Side-chain changes in a minibinder against a Phytophthora PH domain-containing protein

The target was a PH domain-containing protein from Phytophthora.

Target sequence: MRTMGSVWCQADPHSTKFLSASRALQAAIAMHIVEGYLYRRGRHLKSWRRRFFIFEDGMLLYKKNDDTTSRVLDEDRVFDILYWSGRPHGLCLKLRGDRLIYLTARSEEDATRWHDTIESYLTEQRCIEDLRRALCRGRLPSIRESVSELARFE

Starting binder sequence: MIEEIYNSLSPEFREKSTIVDPEDLDLDDFDGVILYRRLGDNFMVLARRKGKLYGYITDKDRNVLGMLEIDADEKVAIVQFFQ

Computed backbone of the complex, before any changes:
Amino acid sequence: MRTMGSVWCQADPHSTKFLSASRALQAAIAMHIVEGYLYRRGRHLKSWRRRFFIFEDGMLLYKKNDDTTSRVLDEDRVFDILYWSGRPHGLCLKLRGDRLIYLTARSEEDATRWHDTIESYLTEQRCIEDLRRALCRGRLPSIRESVSELARFE
Amino acid sequence: MIEEIYNSLSPEFREKSTIVDPEDLDLDDFDGVILYRRLGDNFMVLARRKGKLYGYITDKDRNVLGMLEIDADEKVAIVQFFQ
């Protein structure tokens, strides 16, 4: 598509140039991936199941094991992660609709790796969202200025 | 700090929360921490004492920098305090 009237509108948040730059902002952020076995608290009181969990850029899924033929049992987006004090190495993840799941890792180092990966992702996503809102309200008049502001939050 | 957190709460949850003086409460009397997160060099903690929920901020030395008394159920407190 060539010169539509809106292609070079610097303040137009829906222009093709703006949408491409928004994707560039997202792509400039390091990928956040962590995977491994965790114990998930089941629906019944003391039921714990070992599952192979994969977190990649906001999406959490788990399988029975790490075999490539193993089916995804469930998946959802992660909105928050907290340390949970009910069990050693405990974590609590907030999913869509304020659903909470409780996990335990095999070691404190493992719990920290999971926590820090997800927390880093969430922090960067909040920063991106803040910059996008600033662009839409005109507080940041250009994409270059927005990328510069993102770099300041590193 | 606790005032900024209090003012950021939803209006409904803010009505169920009260800023309280931590001098009146000993952290060793708490029944236990439920959930916490790191907040810079500090910790943001949800805990229970005598059946009542409290959300508070501590430094690394367990000095309480601010405290809310929360009159809401635990799931609401988890979702709203840690928002």

Every structure and effect reported here rests on computational prediction, not on measurement.

Step 1. R37E reversed the charge of binder Arg37, which sat on strand 2, formed a salt bridge with target Asp80 and lay against target Leu82, near the like charge of target Arg126. Checked in silico, the change looked like a large downgrade, and the starting design remained the incumbent. The variant could not be placed reliably on the target. Repulsion from Asp80 probably outweighed any attraction to Arg126.

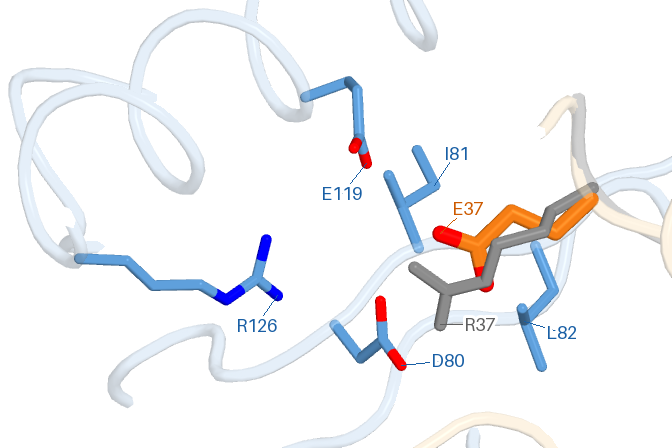
R37E is shown with the old side chain in gray, the new one in orange and target residues, including Asp80, Leu82 and Arg126, in blue. Here and below, any dashes link polar atoms that lie close in one sampled model; the discussion ignores those that don't recur across predictions.

Step 2. L35F/Y36E/K75R altered strand 2 and helix 3. Binder Leu35 had rested on target Leu82, Trp84 and Cys92, while binder Tyr36 had met target Tyr83 through both packing and backbone hydrogen bonding. Binder Lys75 had only grazed target Asp98 and Leu100. When it came to this combination, predicted binding got far worse, and the incumbent stood. No dependable complex emerged. Losing the ring beside Tyr83 may have mattered, but the changes could not be judged separately.

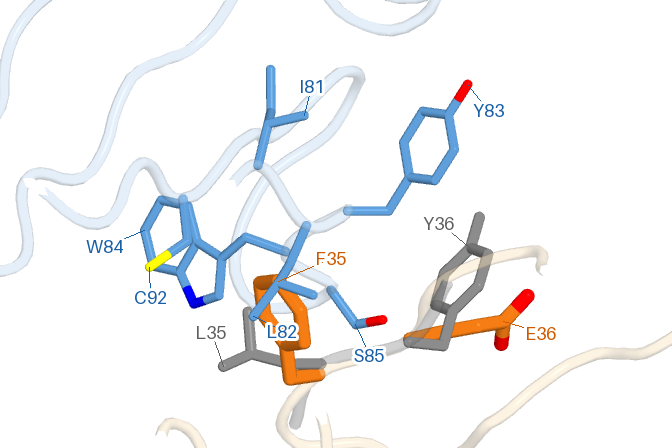
L35F/Y36E is shown with target Leu82, Tyr83, Trp84 and Cys92.

Step 3. I78F placed an aromatic ring on helix 3, where binder Ile78 had leaned on target Leu100. The prediction made it a loser for binding by a wide margin, and isoleucine stayed. The variant had no well-defined position on the target. Both side chains are hydrophobic, so the likely difficulty was the bulk and rigid shape of the ring.

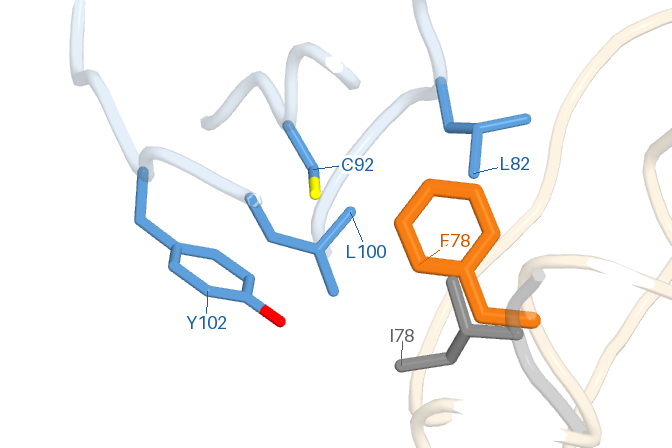
I78F is shown with target Leu82, Cys92, Leu100 and Tyr102.

Step 4. V79F enlarged the next residue of helix 3, binder Val79, which had touched target Asp98. In silico this looked like an upgrade, and the variant became the incumbent. Phe79 retained that contact and also reached target Lys94 and Leu100. The ring probably covered nonpolar surface beyond the reach of valine, including the hydrocarbon stem of the lysine.

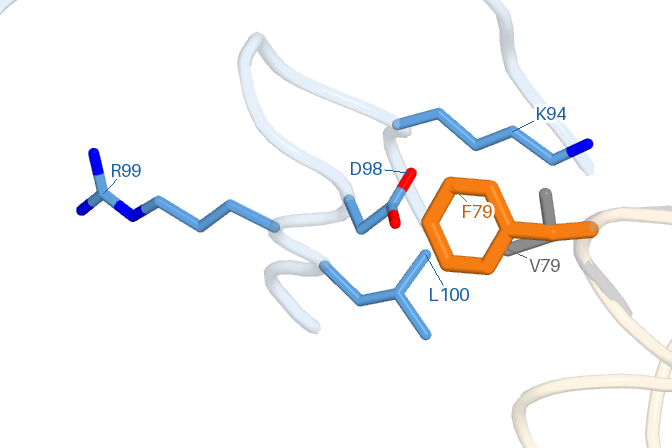
V79F is shown with target Lys94, Asp98, Arg99 and Leu100.

Step 5. F82Y added a hydroxyl to binder Phe82, a loop residue whose ring lay on target Leu82 and whose backbone hydrogen-bonded to target Lys94. Here modelled binding became much weaker, and the change was dropped. Tyr82 made the same contacts, so they did not explain the loss. One possibility was that the hydroxyl lost access to water without finding a partner.

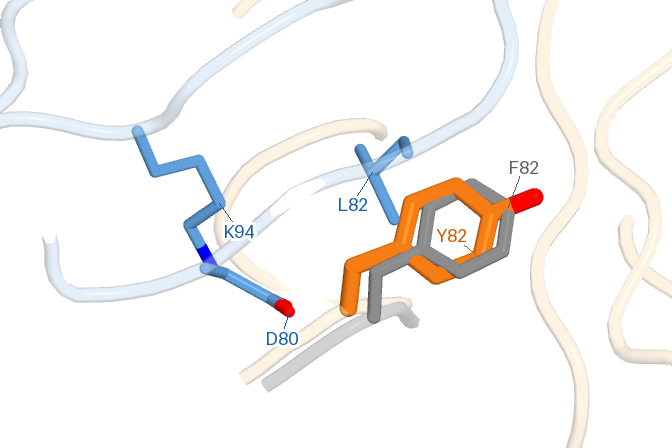
F82Y is shown with target Asp80, Leu82 and Lys94.

Step 6. F79K put a flexible, positive side chain in place of binder Phe79, which had covered target Lys94, Asp98 and Leu100. It counted as a heavy loser for predicted binding, and phenylalanine was retained. Lys79 touched only Asp98, the binder shifted, and binder Lys75 lost a hydrogen bond to the Asp98 backbone. The nearby acid apparently could not repay the lost nonpolar packing, perhaps because target Lys94 brought a like charge to the same patch.

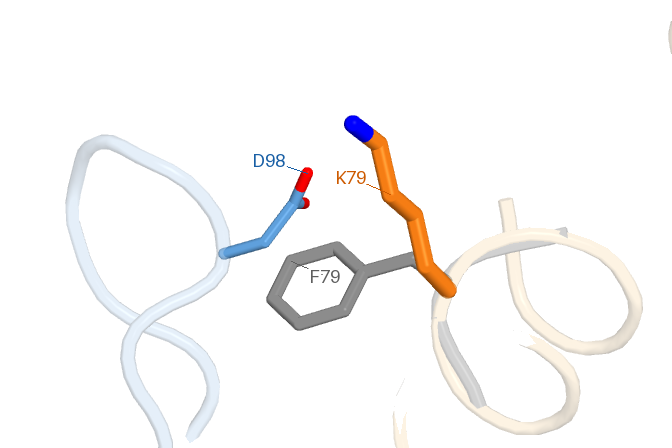
F79K is shown with target Asp98.

Step 7. Y36M/I78V/F79V made three binder side chains smaller. Tyr36 had paired with target Tyr83, Ile78 had touched target Leu100 and bonded through its backbone to target Lys94, and Phe79 had spanned target Lys94, Asp98 and Leu100. Checked computationally, the set looked like a severe downgrade and was discarded. No trustworthy arrangement of the two proteins was found. Undoing step 4 probably contributed, although thinner packing at either of the other positions may also have done so.

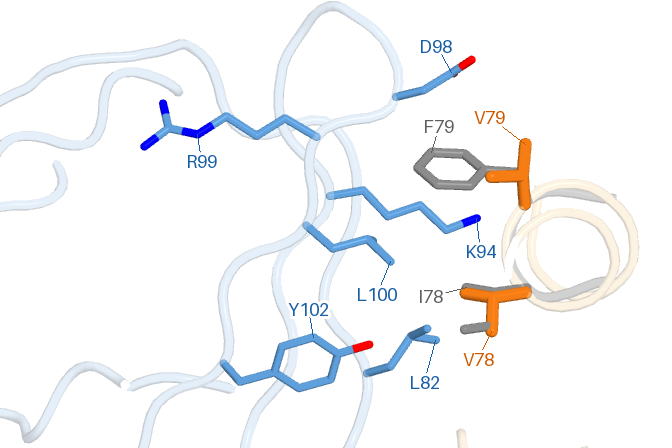
I78V/F79V is shown with target Leu82, Lys94, Asp98 and Leu100.

Step 8. Q83E introduced an acidic side chain at the binder's last residue, Gln83, which had only brushed target Lys94. As for predicted binding, it stayed about where it was, and the incumbent was kept. The binder moved somewhat, but Glu83 still made only glancing contact with Lys94. Opposite charges may have offered little at a chain end, where water and mobility tend to weaken ion pairs.

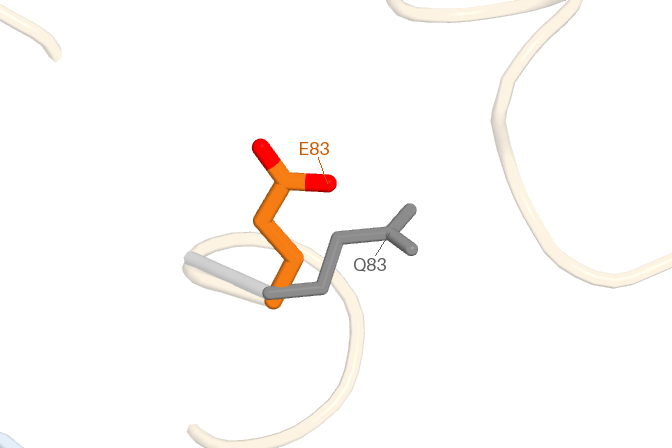
Q83E is shown, with no target residue near enough to be drawn.

Step 9. V33P/L35Y/F43Y altered a binder loop and two strands. Val33 had touched target Ser85, Leu35 had lain on target Leu82, Trp84 and Cys92, and Phe43, on strand 3, had made no lasting target contact. The combination was a predicted winner for binding and became the incumbent. Pro33 reached target Trp84, Ser85 and Gly86, and the backbone of binder Ile34 gained a further hydrogen bond to Ser85. Tyr35 kept the leucine's partners and added packing and a hydrogen bond with target Tyr102, whereas Tyr43 stayed out of the interface. A stiffer loop and a ring with a polar tip were both plausible benefits, but neither was isolated.

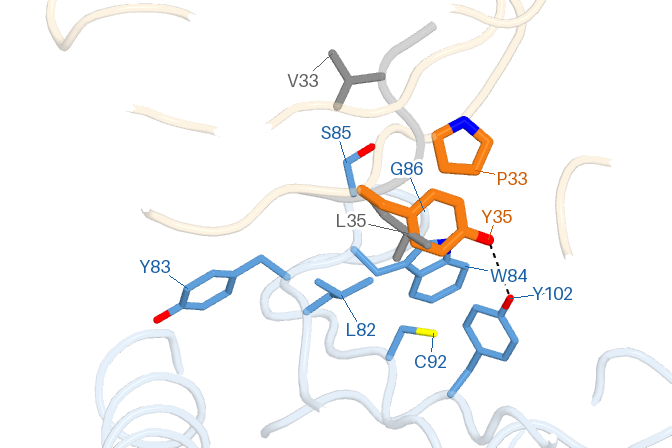
V33P/L35Y is shown with target Leu82, Trp84, Ser85, Gly86, Cys92 and Tyr102.

Step 10. Q80F installed a ring at binder Gln80, a helix 3 residue with no persistent partner on the target. In silico it looked like a major downgrade, and glutamine remained. The variant could not be positioned with confidence, so contacts offered no explanation. A hydrophobic ring at a polar position might have disturbed the way the helix packed.

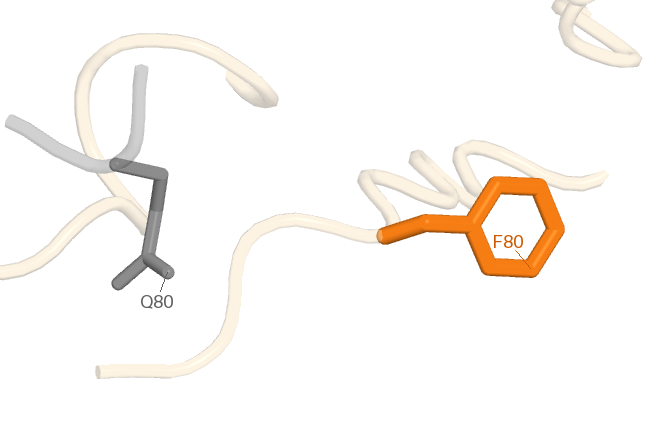
Q80F is shown, with no target residue close enough to appear.

Step 11. D26T removed a negative charge from a binder loop, where Asp26 had no regular contact with the target. With this change, predicted binding got better, and the variant became the incumbent. Thr26 did not engage the target either, which left the gain unexplained. An indirect effect on loop shape or overall charge was possible.

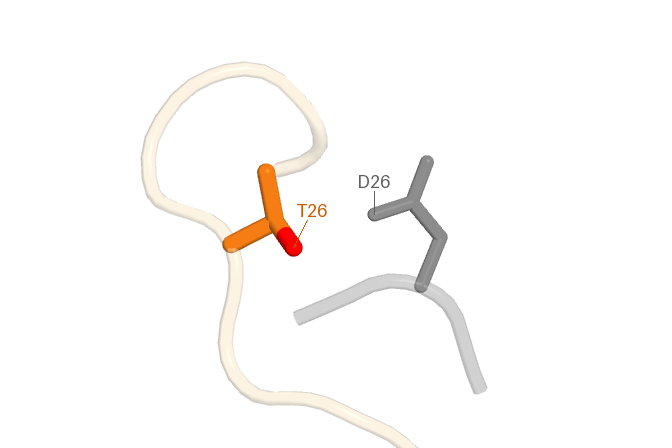
D26T is shown, with no target residue within drawing range.

Step 12. Y35K replaced binder Tyr35, which had packed against target Leu82, Trp84, Cys92 and Tyr102 and hydrogen-bonded to the last of these. The calculation marked it a decisive loser for binding, and tyrosine was kept. Lys35 found no stable partner, and the binder adopted a different placement. This largely nonpolar patch probably suited a hydrophobic side chain and offered nothing to compensate a buried charge.

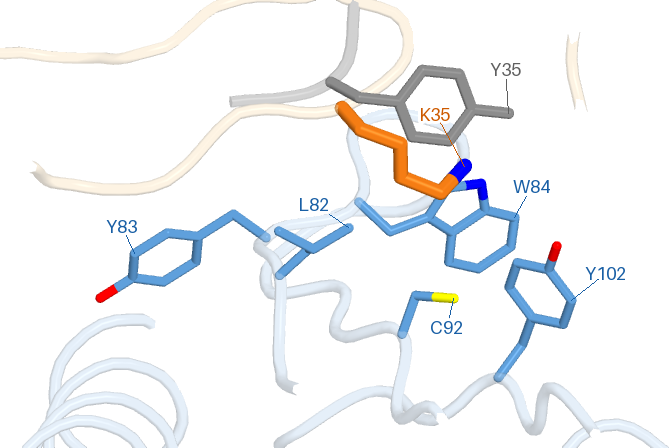
Y35K is shown with target Leu82, Trp84, Cys92 and Tyr102.

Step 13. P33L/I34Q/K75L altered the loop before strand 2 together with helix 3. Binder Pro33 had rested on target Trp84 and Gly86, and the backbone of binder Ile34 had bonded to target Ser85. Binder Lys75 had lain on target Leu100 and hydrogen-bonded to the backbone of target Asp98. Examined in silico, the set looked like a steep downgrade and was not kept. The binder shifted, Leu33 merely skimmed the target, and Leu75 lost steady contact, although Gln34 preserved the backbone bonds. A new salt bridge between binder Arg38 and target Asp116 apparently could not offset the losses, whose separate costs remained unknown.

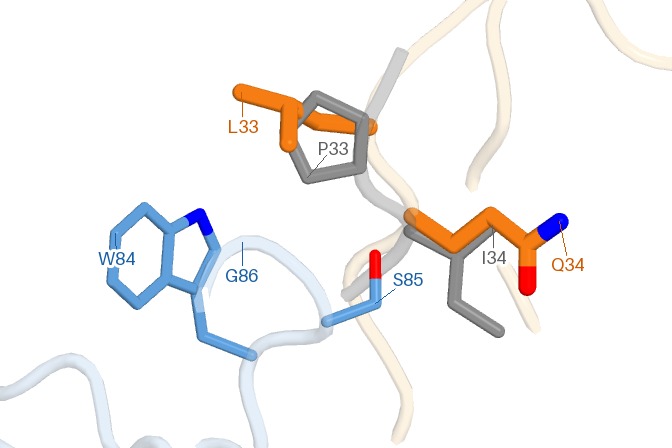
P33L/I34Q is shown with target Trp84, Ser85 and Gly86.

Step 14. R37M substituted a long, neutral side chain for binder Arg37, which had paired with target Asp80 and touched target Leu82 near target Arg126. In this case computed binding got far worse, and arginine stayed. No reliable complex was obtained. Methionine could in principle have packed on Leu82 without repelling either charged neighbour, so this result, together with step 1, pointed to the salt bridge as the important feature.

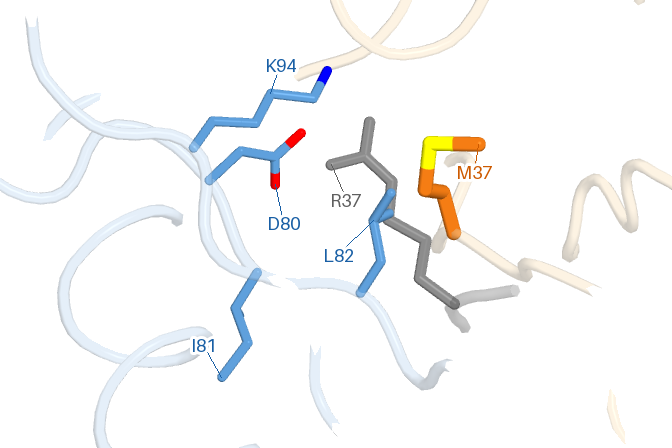
R37M is shown with target Asp80, Ile81, Leu82 and Lys94.

Step 15. Y36K exchanged binder Tyr36, which had met target Tyr83 through both backbone and side chain, for lysine. It was a predicted loser for binding by a large margin, and the incumbent held. The binder's placement became uncertain. Lysine can form the same backbone bonds, so the ring probably helped to hold the two strands together. That reading also fitted the glutamate and methionine variants of steps 2 and 7, although they carried other changes.

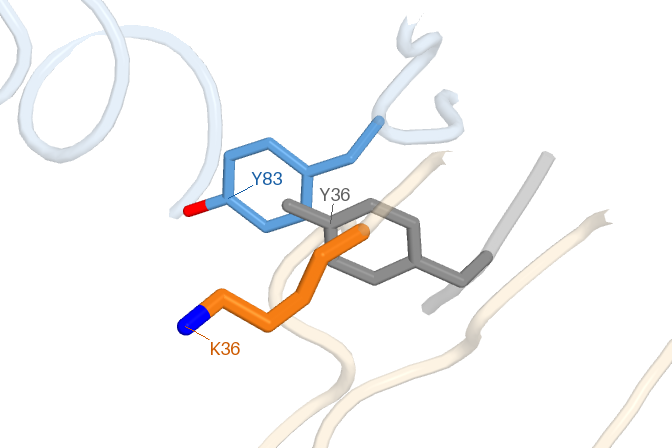
Y36K is shown with target Tyr83.

Step 16. Y56L put a smaller, aliphatic side chain on strand 4, where binder Tyr56 had made no sustained contact with the target. Checked in silico, it looked like an upgrade, and the variant became the incumbent. Leu56 also lay outside the interface, so direct contacts did not account for the gain. It may have adjusted packing within the binder.

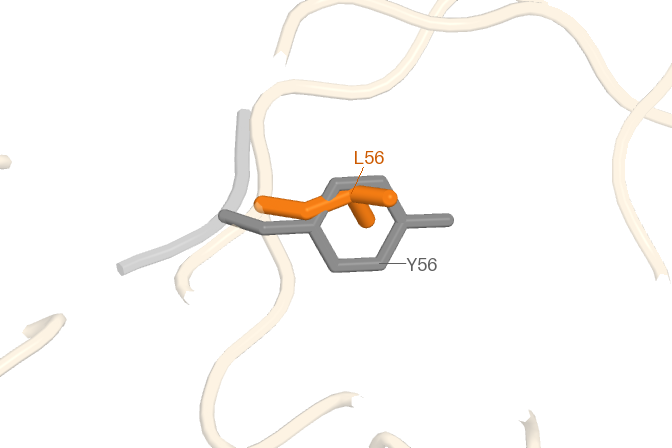
Y56L is shown, with no target residue near enough to be included.

Step 17. Y35F/K50D/F79N removed the hydroxyl of binder Tyr35, which had hydrogen-bonded to target Tyr102, and reversed the charge of binder Lys50, a loop residue with no steady target partner. It also placed a small amide where binder Phe79 had covered target Lys94, Asp98 and Leu100. When it came to this set, predicted binding got worse, and the incumbent was retained. Phe35 kept the packing but not the hydrogen bond, Asp50 did not engage the target, and Asn79 touched only Asp98. Binder Lys75 lost its bond to the Asp98 backbone, and the backbones of binder Ile78 and Phe82 lost theirs to Lys94. A loosened helix 3 and the missing hydroxyl could each have contributed.

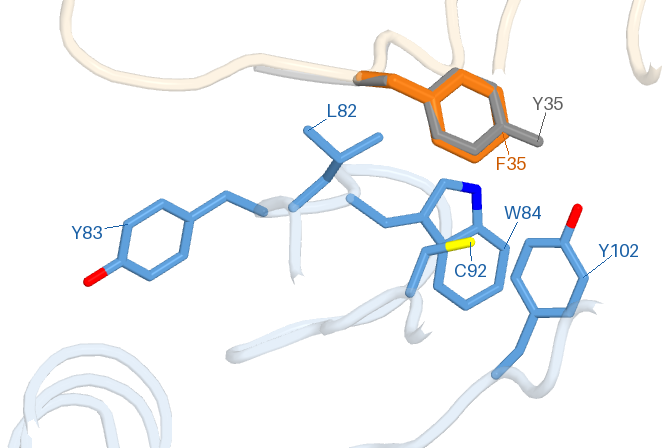
Y35F is shown with target Leu82, Trp84, Cys92 and Tyr102.

The best design overall was the incumbent from step 16, which carried D26T/V33P/L35Y/F43Y/Y56L/V79F. It was predicted to bind far better than the starting design, and its interface was modelled with confidence.

Final binder sequence: MIEEIYNSLSPEFREKSTIVDPEDLTLDDFDGPIYYRRLGDNYMVLARRKGKLYGLITDKDRNVLGMLEIDADEKVAIFQFFQ

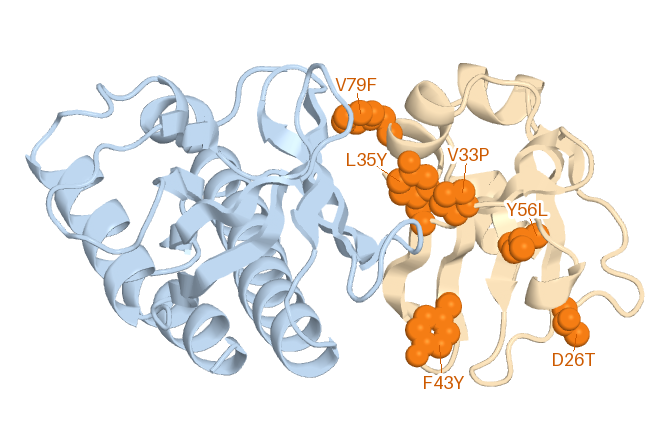
The final complex is shown with the target in pale blue, the binder in pale orange and the side chains that differ from the start as orange spheres.

The predictions favored a binder that paired its backbone with target Tyr83 and Ser85 and supported that pairing with suitable side chains. On strand 2, this meant tyrosine at position 35 for the patch formed by target Leu82, Trp84, Cys92 and Tyr102, tyrosine at 36 against target Tyr83, and arginine at 37 opposite target Asp80. Binder Pro33 and Ile34 extended the contact along the neighbouring target loop, although Pro33 and Tyr35 had entered as part of one combination.

In and just beyond helix 3, the favored binder residues were Lys75 to reach the backbone of target Asp98, Ile78 against target Leu100, Phe79 across target Lys94, Asp98 and Leu100, and Phe82 on target Leu82. Binder Thr26 and Leu56 were also favored, for reasons the contacts did not reveal. The predictions argued against removing the positive charge at binder position 37, replacing the rings at 35, 36 or 79 with lysine, adding a hydroxyl at 82, and placing phenylalanine at 78 or 80, on either side of the position where it helped.